User: The target is a LytR/AlgR family response regulator transcription factor from Blautia, possibly just one domain of it.

Target sequence: MNIAICDDEILFTRELSSLLTHWAEKNDFSLTLYSYSNGDDLLTALRTIPVDLIFLDIIMPLLNGIDTAREIRSMGLTVPVIFLTSSREFALDSYDVKAFHYLLKPVNTLKLFSVMDDFF

Starting binder, an 89-residue minibinder: MEFTEEEKAFIASASPAQIDRVKRTKPYVDKNPDLFERAAAGDEAAIEELANAPGGPFSSEYSKGKYKSGLWKSQLYQIKLLINYLDQQ

In silico complex, binder last:
């Protein structure tokens, strides 16, 4: 199972990777994590890397996460996107890009694992 | 033109894919330089006009002010910064 994490905050990416790895171990999933610090690098990677789930921050330099998700959909990709962000302001915008979930930072382990359990 | 140390750090951090996006955006900016300058400086009316421009990289999906202007202000400034950098190369 291939998961992409797109967030410009390295400490957060490390925390989320650790939580996802722990969830995968508890559920006997084979997990591969890809990390990107900006939306343009994520979009480039999606041309060649099959990704089953994307965690996407909204507030990022140059290309925000909502517009990143719009471009993912315009590429014809239907991969589930989970927004994981510090801002409540974009929940309605996340609906317009058909986000799977909208979660707030800091990440709540129980909530994250519930979302992962629902996805699988 | 001189860049601040913070601006230099931002420019240095830009990936090839981010630079490529800015290069693709530049023709639209060059067609509308006054509008883009006002929008990048935070002019709300200019931001809305730029967001509603047909056929531009700032897409009608923002149309009618649906997008938060604060999110756009930082993006436009960052795009302007990289365009200025590219013009000096």
């Amino acid at each position: 199972m291939n998961i992409a994490i797109c967030d410009d905050e390295i400490l957060f990416t490390r925390e989320l990777s650790s939580l996802l790895t722990h969830w995968a171990e508890k559920n006997d999933f084979s997990l591969t994590l890809y990390s990107y610090s900006n939306g343009d690098d994520l979009l480039t990677a999606l041309r060649t890397i099959p990704v089953d789930l994307i965690f996407l921050d909204i507030i990022m330099p140059l290309l925000n996460g909502i517009d990143t998700a719009r471009e993912i959909r315009s590429m014809g990709l239907t991969v589930p996107v989970i927004f994981l962000t510090s801002s409540r302001e974009f929940a309605l915008d996340s609906y317009d890009v058909k986000a799977f979930h909208y979660l707030l930072k800091p990440v709540n382990t129980l909530k994250l694992f519930s979302v992962m359990d629902d996805f699988f | 033109m001189e860049f601040t140390e913070e601006e230099k750090a931002f420019i240095a951090s830009a990936s090839p894919a981010q630079i490529d996006r800015v290069k693709r955006t530049k023709p639209y900016v060059d067609k509308n330089p006054d509008l883009f300058e006002r929008a990048a400086a935070g002019d709300e009316a200019a931001i809305e006009e730029l967001a509603n421009a047909p056929g531009g990289p700032f897409s009608s999906e923002y149309s009618k002010g649906k997008y938060k202007s604060g999110l756009w202000k930082s993006q436009l400034y960052q795009i302007k910064l990289l365009i200025n950098y590219l013009d000096q190369q």

Reply: All structures and binding outcomes here are predictions, untested by experiment.

User: What does p.Val22Ile/p.Tyr62His/p.Gln78Met/p.Ile79Asp do to the starting binder?

Reply: It scores far below the start, which remains the running best. Binder Gln78, in helix 5, packs against target Pro61 and Leu62 and hydrogen-bonds to the latter's backbone; the other three barely reach the target. Methionine cannot replicate that bond, and Asp79 puts charge near a hydrophobic leucine, but the variant has no reliable pose to check.

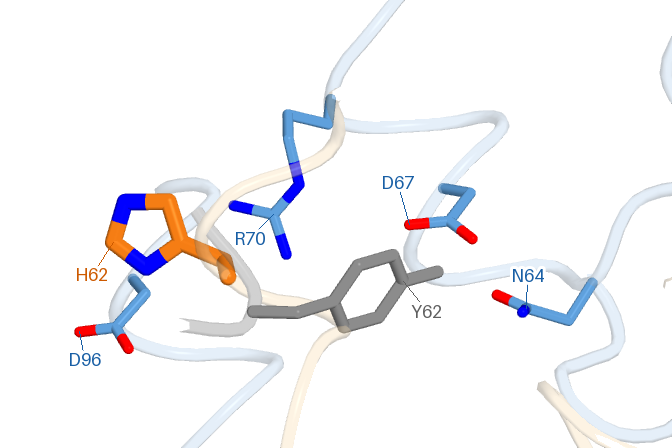
The p.Tyr62His edit near target Asn64, Asp67 and Arg70, with the old side chain gray, the new one orange and target residues blue. Each close-up shows one of several predicted models, with close polar atoms joined by dashes; the text counts only contacts that most of the models share.

User: What about p.Ser15Gln/p.Ala17His/p.Gln75Phe/p.Gln78Phe?

Reply: This is predicted to diminish binding sharply, leaving no dependable pose. In the running best, binder Ser15 hydrogen-bonds to target Asp41, Ala17 rests on target Asp40, and both glutamines bond to the backbone of target Leu62. Phenylalanines cannot make those bonds, and the other replacements may be too bulky.

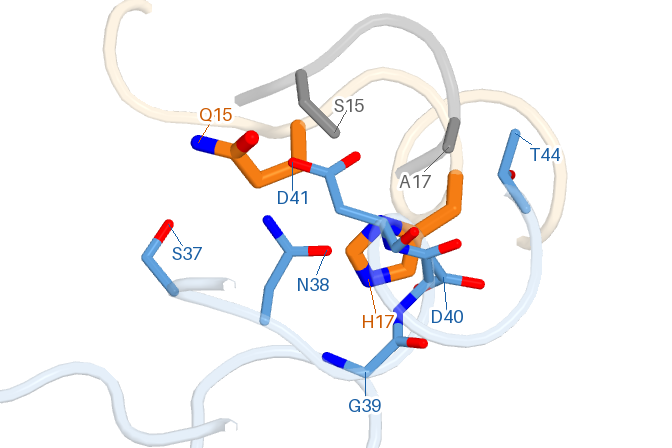
Edits p.Ala17His/p.Ser15Gln, overlaid on the earlier pose, near target Asp40, Asp41 and Thr44.

User: And p.Arg21Ala/p.Tyr62Lys/p.Leu71Gln/p.Leu82Ile?

Reply: The set is computed to be strongly unfavorable, and the binder's placement becomes uncertain. Alanine removes the salt bridges from binder Arg21, in helix 2, to target Asp40 and Glu71. Glutamine also makes binder position 71 polar where leucine lies against target Phe90. Either could matter.

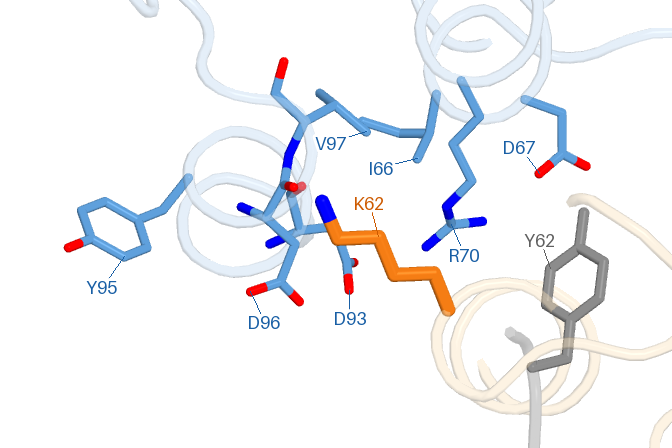
Edit p.Tyr62Lys, overlaid on the earlier pose, near target Asp67, Arg70 and Asp96.

User: How does p.Ala17Ile/p.Glu61Ser fare?

Reply: It scores far below the running best, with no trustworthy pose. Binder Glu61, in a loop, only grazes target Arg70, whereas binder Ala17 sits against target Asp40. A branched isoleucine may crowd that spot.

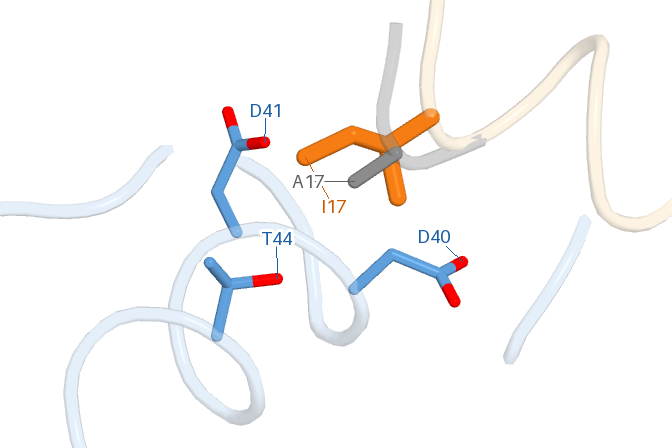
Edit p.Ala17Ile near target Asp40, Asp41 and Thr44.

User: What comes of p.Gln18Leu/p.Arg21Lys/p.Glu61Ile/p.Lys68Arg?

Reply: The step is predicted to be highly deleterious and yields no convincing complex. Binder Gln18 lies against target Asn38, Asp40 and Leu62, a mostly polar setting that may suit leucine poorly. Lysine keeps the charge of binder Arg21, but may not span two carboxylates as arginine does.

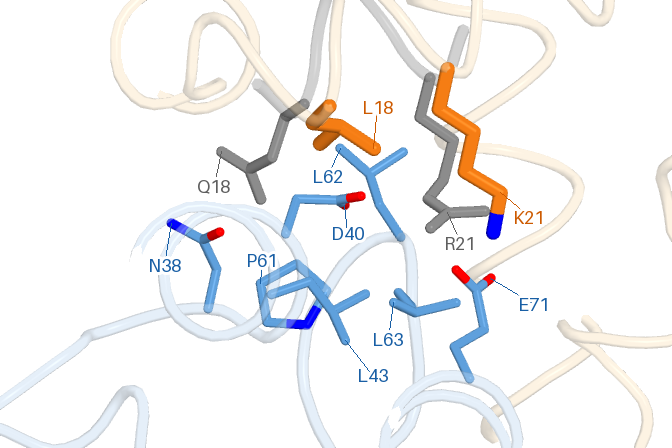
Edits p.Arg21Lys/p.Gln18Leu, overlaid on the earlier pose, near target Asn38, Asp40 and Glu71.

User: What happens with p.Gln18Tyr/p.Gln75Met/p.Ile79Phe/p.Leu82Phe?

Reply: It is predicted to diminish binding greatly. All four binder positions border target Leu62, so three new rings may overfill the space, while methionine forfeits the hydrogen bonds from binder Gln75 to target Leu62 and Asn64. Without a credible pose, this remains inference.

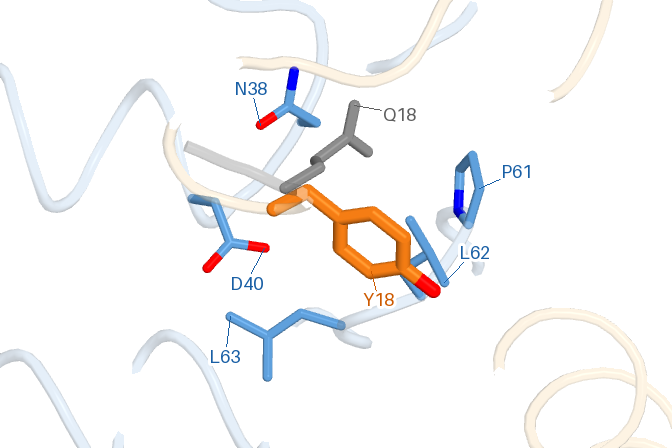
Edit p.Gln18Tyr, overlaid on the earlier pose, near target Asn38, Asp40 and Leu62.

User: And p.Tyr67Phe/p.Lys68Arg?

Reply: The pair is predicted to be neutral, so the start stays the running best. Both are conservative edits in binder helix 5, and neither position touches the target consistently, before or after.

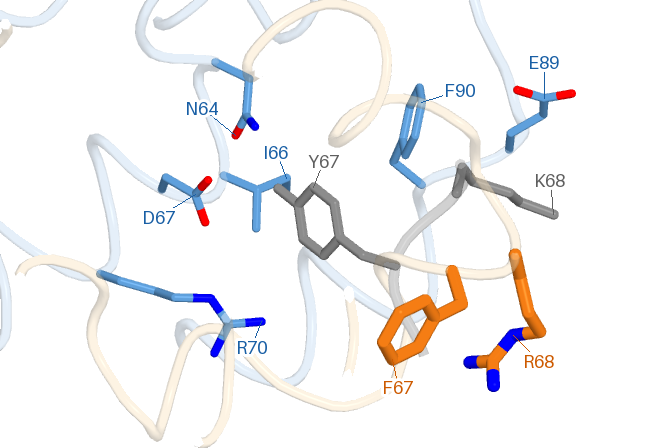
Edits p.Lys68Arg/p.Tyr67Phe near target Asn64, Glu89 and Phe90.

User: What of p.Phe10Ser/p.Ala17Phe/p.Tyr67Phe/p.Leu71Met?

Reply: This scores far below the running best, with no settled pose. Serine removes the ring that binder Phe10, in helix 1, lays on target Leu62. Binder Ala17 again grows beside target Asp40, and methionine replaces the leucine against target Asn64 and Phe90. Their effects cannot be separated.

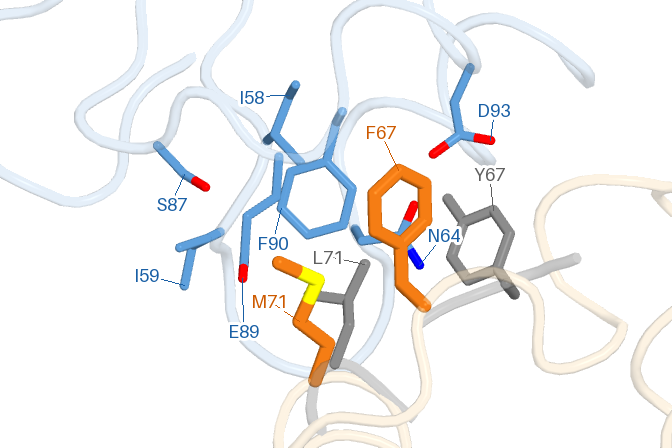
Edits p.Leu71Met/p.Tyr67Phe, overlaid on the earlier pose, near target Ile59, Asn64 and Phe90.

User: How about p.Ala14Leu/p.Thr25Gln/p.Glu61Ser/p.Gln78Leu?

Reply: It is predicted to boost binding and becomes the running best. In a binder loop, Leu14 reaches target Leu62, which alanine did not. Binder Leu78 keeps target Pro61 but gives up the glutamine's packing and backbone bond at Leu62. Binder Gln18 gains a hydrogen bond to target Asn38, while it and binder Leu82 come off target Leu62. Binder Gln25 and Ser61 make little or no contact.

Leucines around a hydrophobic patch plausibly help, though no edit is isolated. Since p.Glu61Ser is tolerated here, p.Ala17Ile is the likelier problem in their earlier pairing.

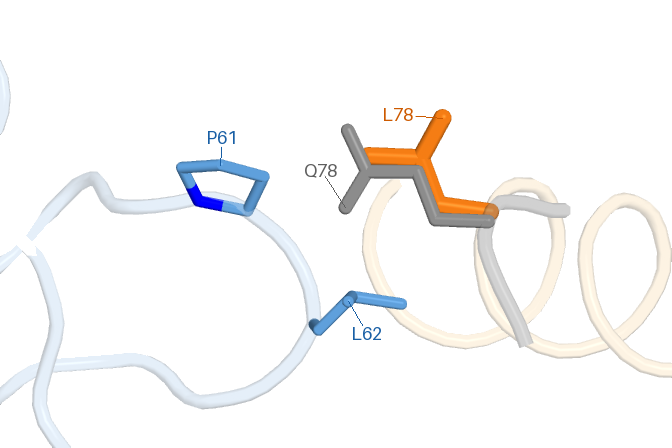
Edit p.Gln78Leu beside target Pro61 and Leu62.

User: Building on that, what does p.Ser61Arg/p.Gln75Trp do?

Reply: It is computed to be very unfavorable. Binder Trp75 spreads over target Ile59, Met60, Pro61 and Asn64, but loses the glutamine's hydrogen bonds to target Leu62 and Asn64. Binder Arg61 forms a salt bridge with target Asp96, yet presses against the like-charged target Arg70. Binder Leu82 regains contact as Phe10 and Leu78 lose theirs. The new packing apparently cannot offset the losses and repulsion.

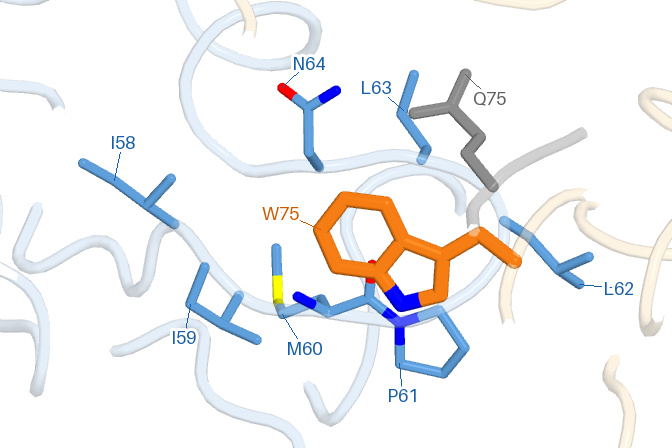
Edit p.Gln75Trp near target Ile59, Met60, Pro61, Leu62 and Asn64.

User: And p.Arg21Lys/p.Ser61Asn/p.Tyr62Phe/p.Leu71Ile?

Reply: Conservative as they look, these score far below the running best and give no reliable pose. Lysine may again fail to bridge target Asp40 and Glu71, and isoleucine may fit poorly where binder Leu71 meets target Ile59, Asn64 and Phe90.

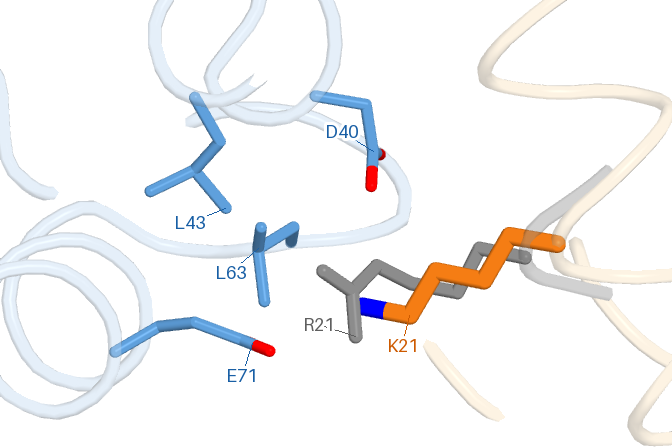
Edit p.Arg21Lys near target Asp40, Leu43, Leu63 and Glu71.

User: What is the outcome of p.Trp72Phe/p.Lys73Phe?

Reply: The pair is predicted to be beneficial and is carried into the running best. Binder Trp72 only brushed target Asn64 and Asp67, and neither new phenylalanine in helix 5 holds a steady target contact. The pose shifts: binder Leu82 returns to target Leu62, and binder Gln75 loses its hydrogen bond to target Asn64. The contacts do not explain the gain, which may be indirect.

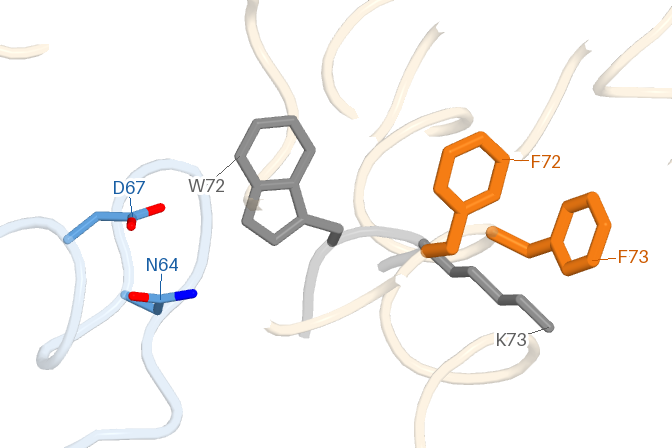
Edits p.Trp72Phe/p.Lys73Phe, with target Asn64 and Asp67.

User: From there, what about p.Leu14Met/p.Tyr67Phe?

Reply: This is predicted to diminish binding substantially. Binder Met14 still lies on target Leu62, but Phe67 loses the contact that Tyr67 now makes with target Glu89, and binder Leu71 leaves target Ile59. The tyrosine edit was tolerated when that position made no contact, so its cost may depend on the pose; methionine could also contribute.

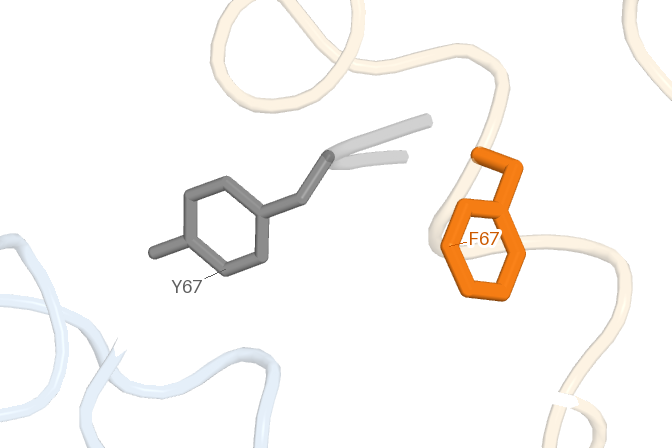
Edit p.Tyr67Phe, with the old binder overlaid on the new pose and no target residue close enough to draw.

User: How does p.Lys66Arg/p.Ile79Thr do?

Reply: It scores below the running best. Binder Arg66 gains a salt bridge to target Asp93 where lysine had no steady partner, and binder Leu71 picks up target Asn64. However, binder Leu82 slips off target Leu62, which Thr79, like the isoleucine, only skims. Weaker hydrophobic cover may outweigh the new charge pair.

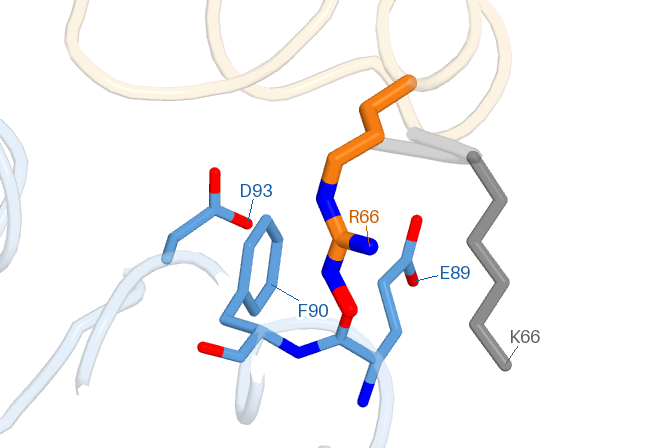
Edit p.Lys66Arg near target Glu89, Phe90 and Asp93, with the old binder overlaid on the new pose.

User: And p.Gln18His/p.Arg21Tyr?

Reply: The step is computed to be strongly unfavorable, with no dependable pose. Binder Gln18 hydrogen-bonds to target Asn38, and a rigid histidine may miss that geometry. Uncharged tyrosine cannot replace the salt bridges of binder Arg21.

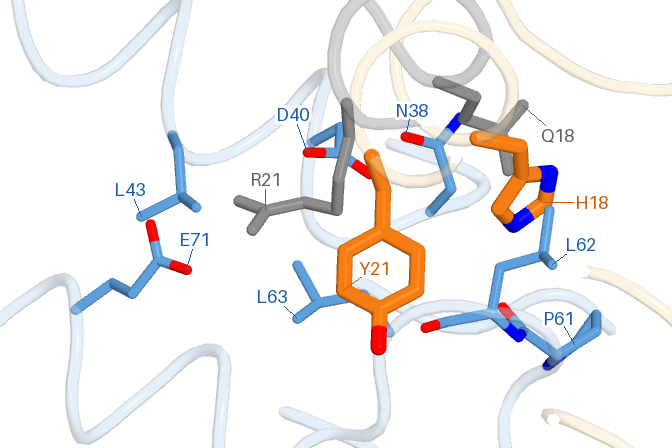
Edits p.Gln18His/p.Arg21Tyr, overlaid on the earlier pose, near target Asn38, Asp40 and Glu71.

User: What about p.Arg21Glu/p.Lys66Arg?

Reply: It is predicted to be severely deleterious, and the pose is unresolved. Glutamate would face target Asp40 and Glu71 with their own charge. Because p.Lys66Arg earlier appeared in a variant that kept its pose, the charge reversal is the likelier cause.

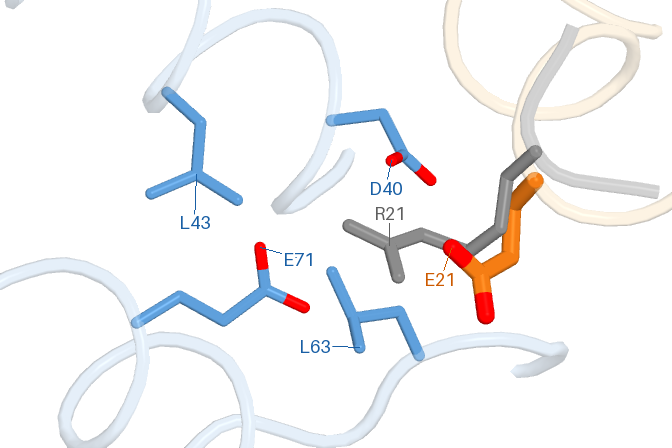
Edit p.Arg21Glu, overlaid on the earlier pose, near target Asp40 and Glu71.

User: And p.Phe10Met/p.Ser59Asn/p.Leu71Met/p.Leu78Tyr?

Reply: These score far below the running best. Binder Met10 loses the phenylalanine's hold on target Pro61 and Leu62, and binder Leu14 leaves Leu62 too, though Tyr78 still touches both. Binder Asn59 drops the serine's hydrogen bonds to target Asn64 and Asp67. Binder Met71 adds target Ile58 and Asn64, while binder Ser60, Ser63 and Lys66 form new hydrogen bonds, but these gains seem not to compensate.

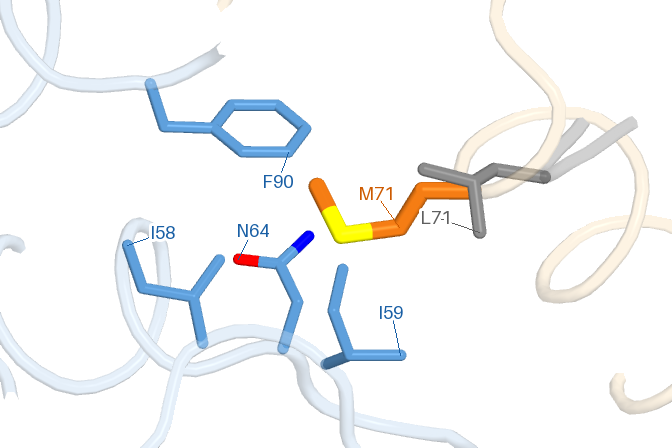
Edit p.Leu71Met near target Ile58, Ile59, Asn64 and Phe90.

User: Which design is best overall, and what does this target want?

Reply: The best carries p.Ala14Leu/p.Thr25Gln/p.Glu61Ser/p.Trp72Phe/p.Lys73Phe/p.Gln78Leu. It scores far above the start, with a confidently predicted interface.

Final sequence: MEFTEEEKAFIASLSPAQIDRVKRQKPYVDKNPDLFERAAAGDEAAIEELANAPGGPFSSSYSKGKYKSGLFFSQLYLIKLLINYLDQQ

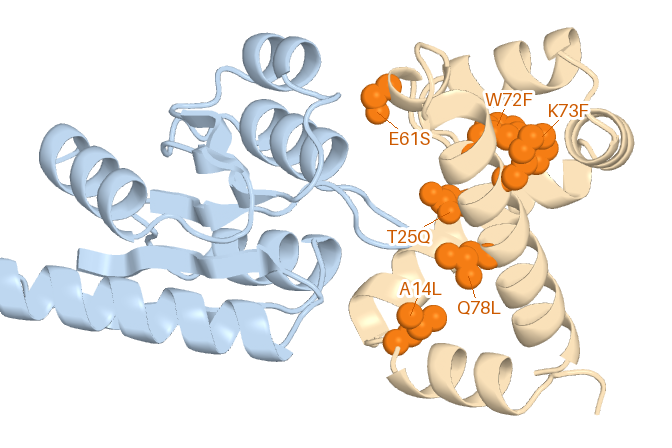
The final complex, with the target pale blue, the binder pale orange and side chains that differ from the start as orange spheres.

The predictions favor hydrophobic cover for target Pro61 and Leu62, supplied by binder Phe10, Leu14, Leu78 and Leu82, with binder Gln75 hydrogen-bonding to the backbone there. At the acidic patch, they favor binder Arg21 bridging target Asp40 and Glu71, a small Ala17 against target Asp40, and polar Ser15 and Gln18 bonding to target Asp41 and Asn38.

Elsewhere, binder Leu71 covers target Ile59 and Phe90, binder Tyr67 meets target Glu89, and binder Ser61 rests on target Phe90. Binder Ser59 hydrogen-bonds to target Asn64 and Asp67, with binder Tyr62 also bonding to Asn64. The binder's Phe72/Phe73 pair is favored without steady contact.

The predictions argue against enlarging binder Ala17, replacing binder Arg21, Gln18 or Gln75, thinning the cover on target Leu62, or placing positive charge beside target Arg70. Each lesson is an inference from combined edits, and added contacts alone do not ensure better predicted binding.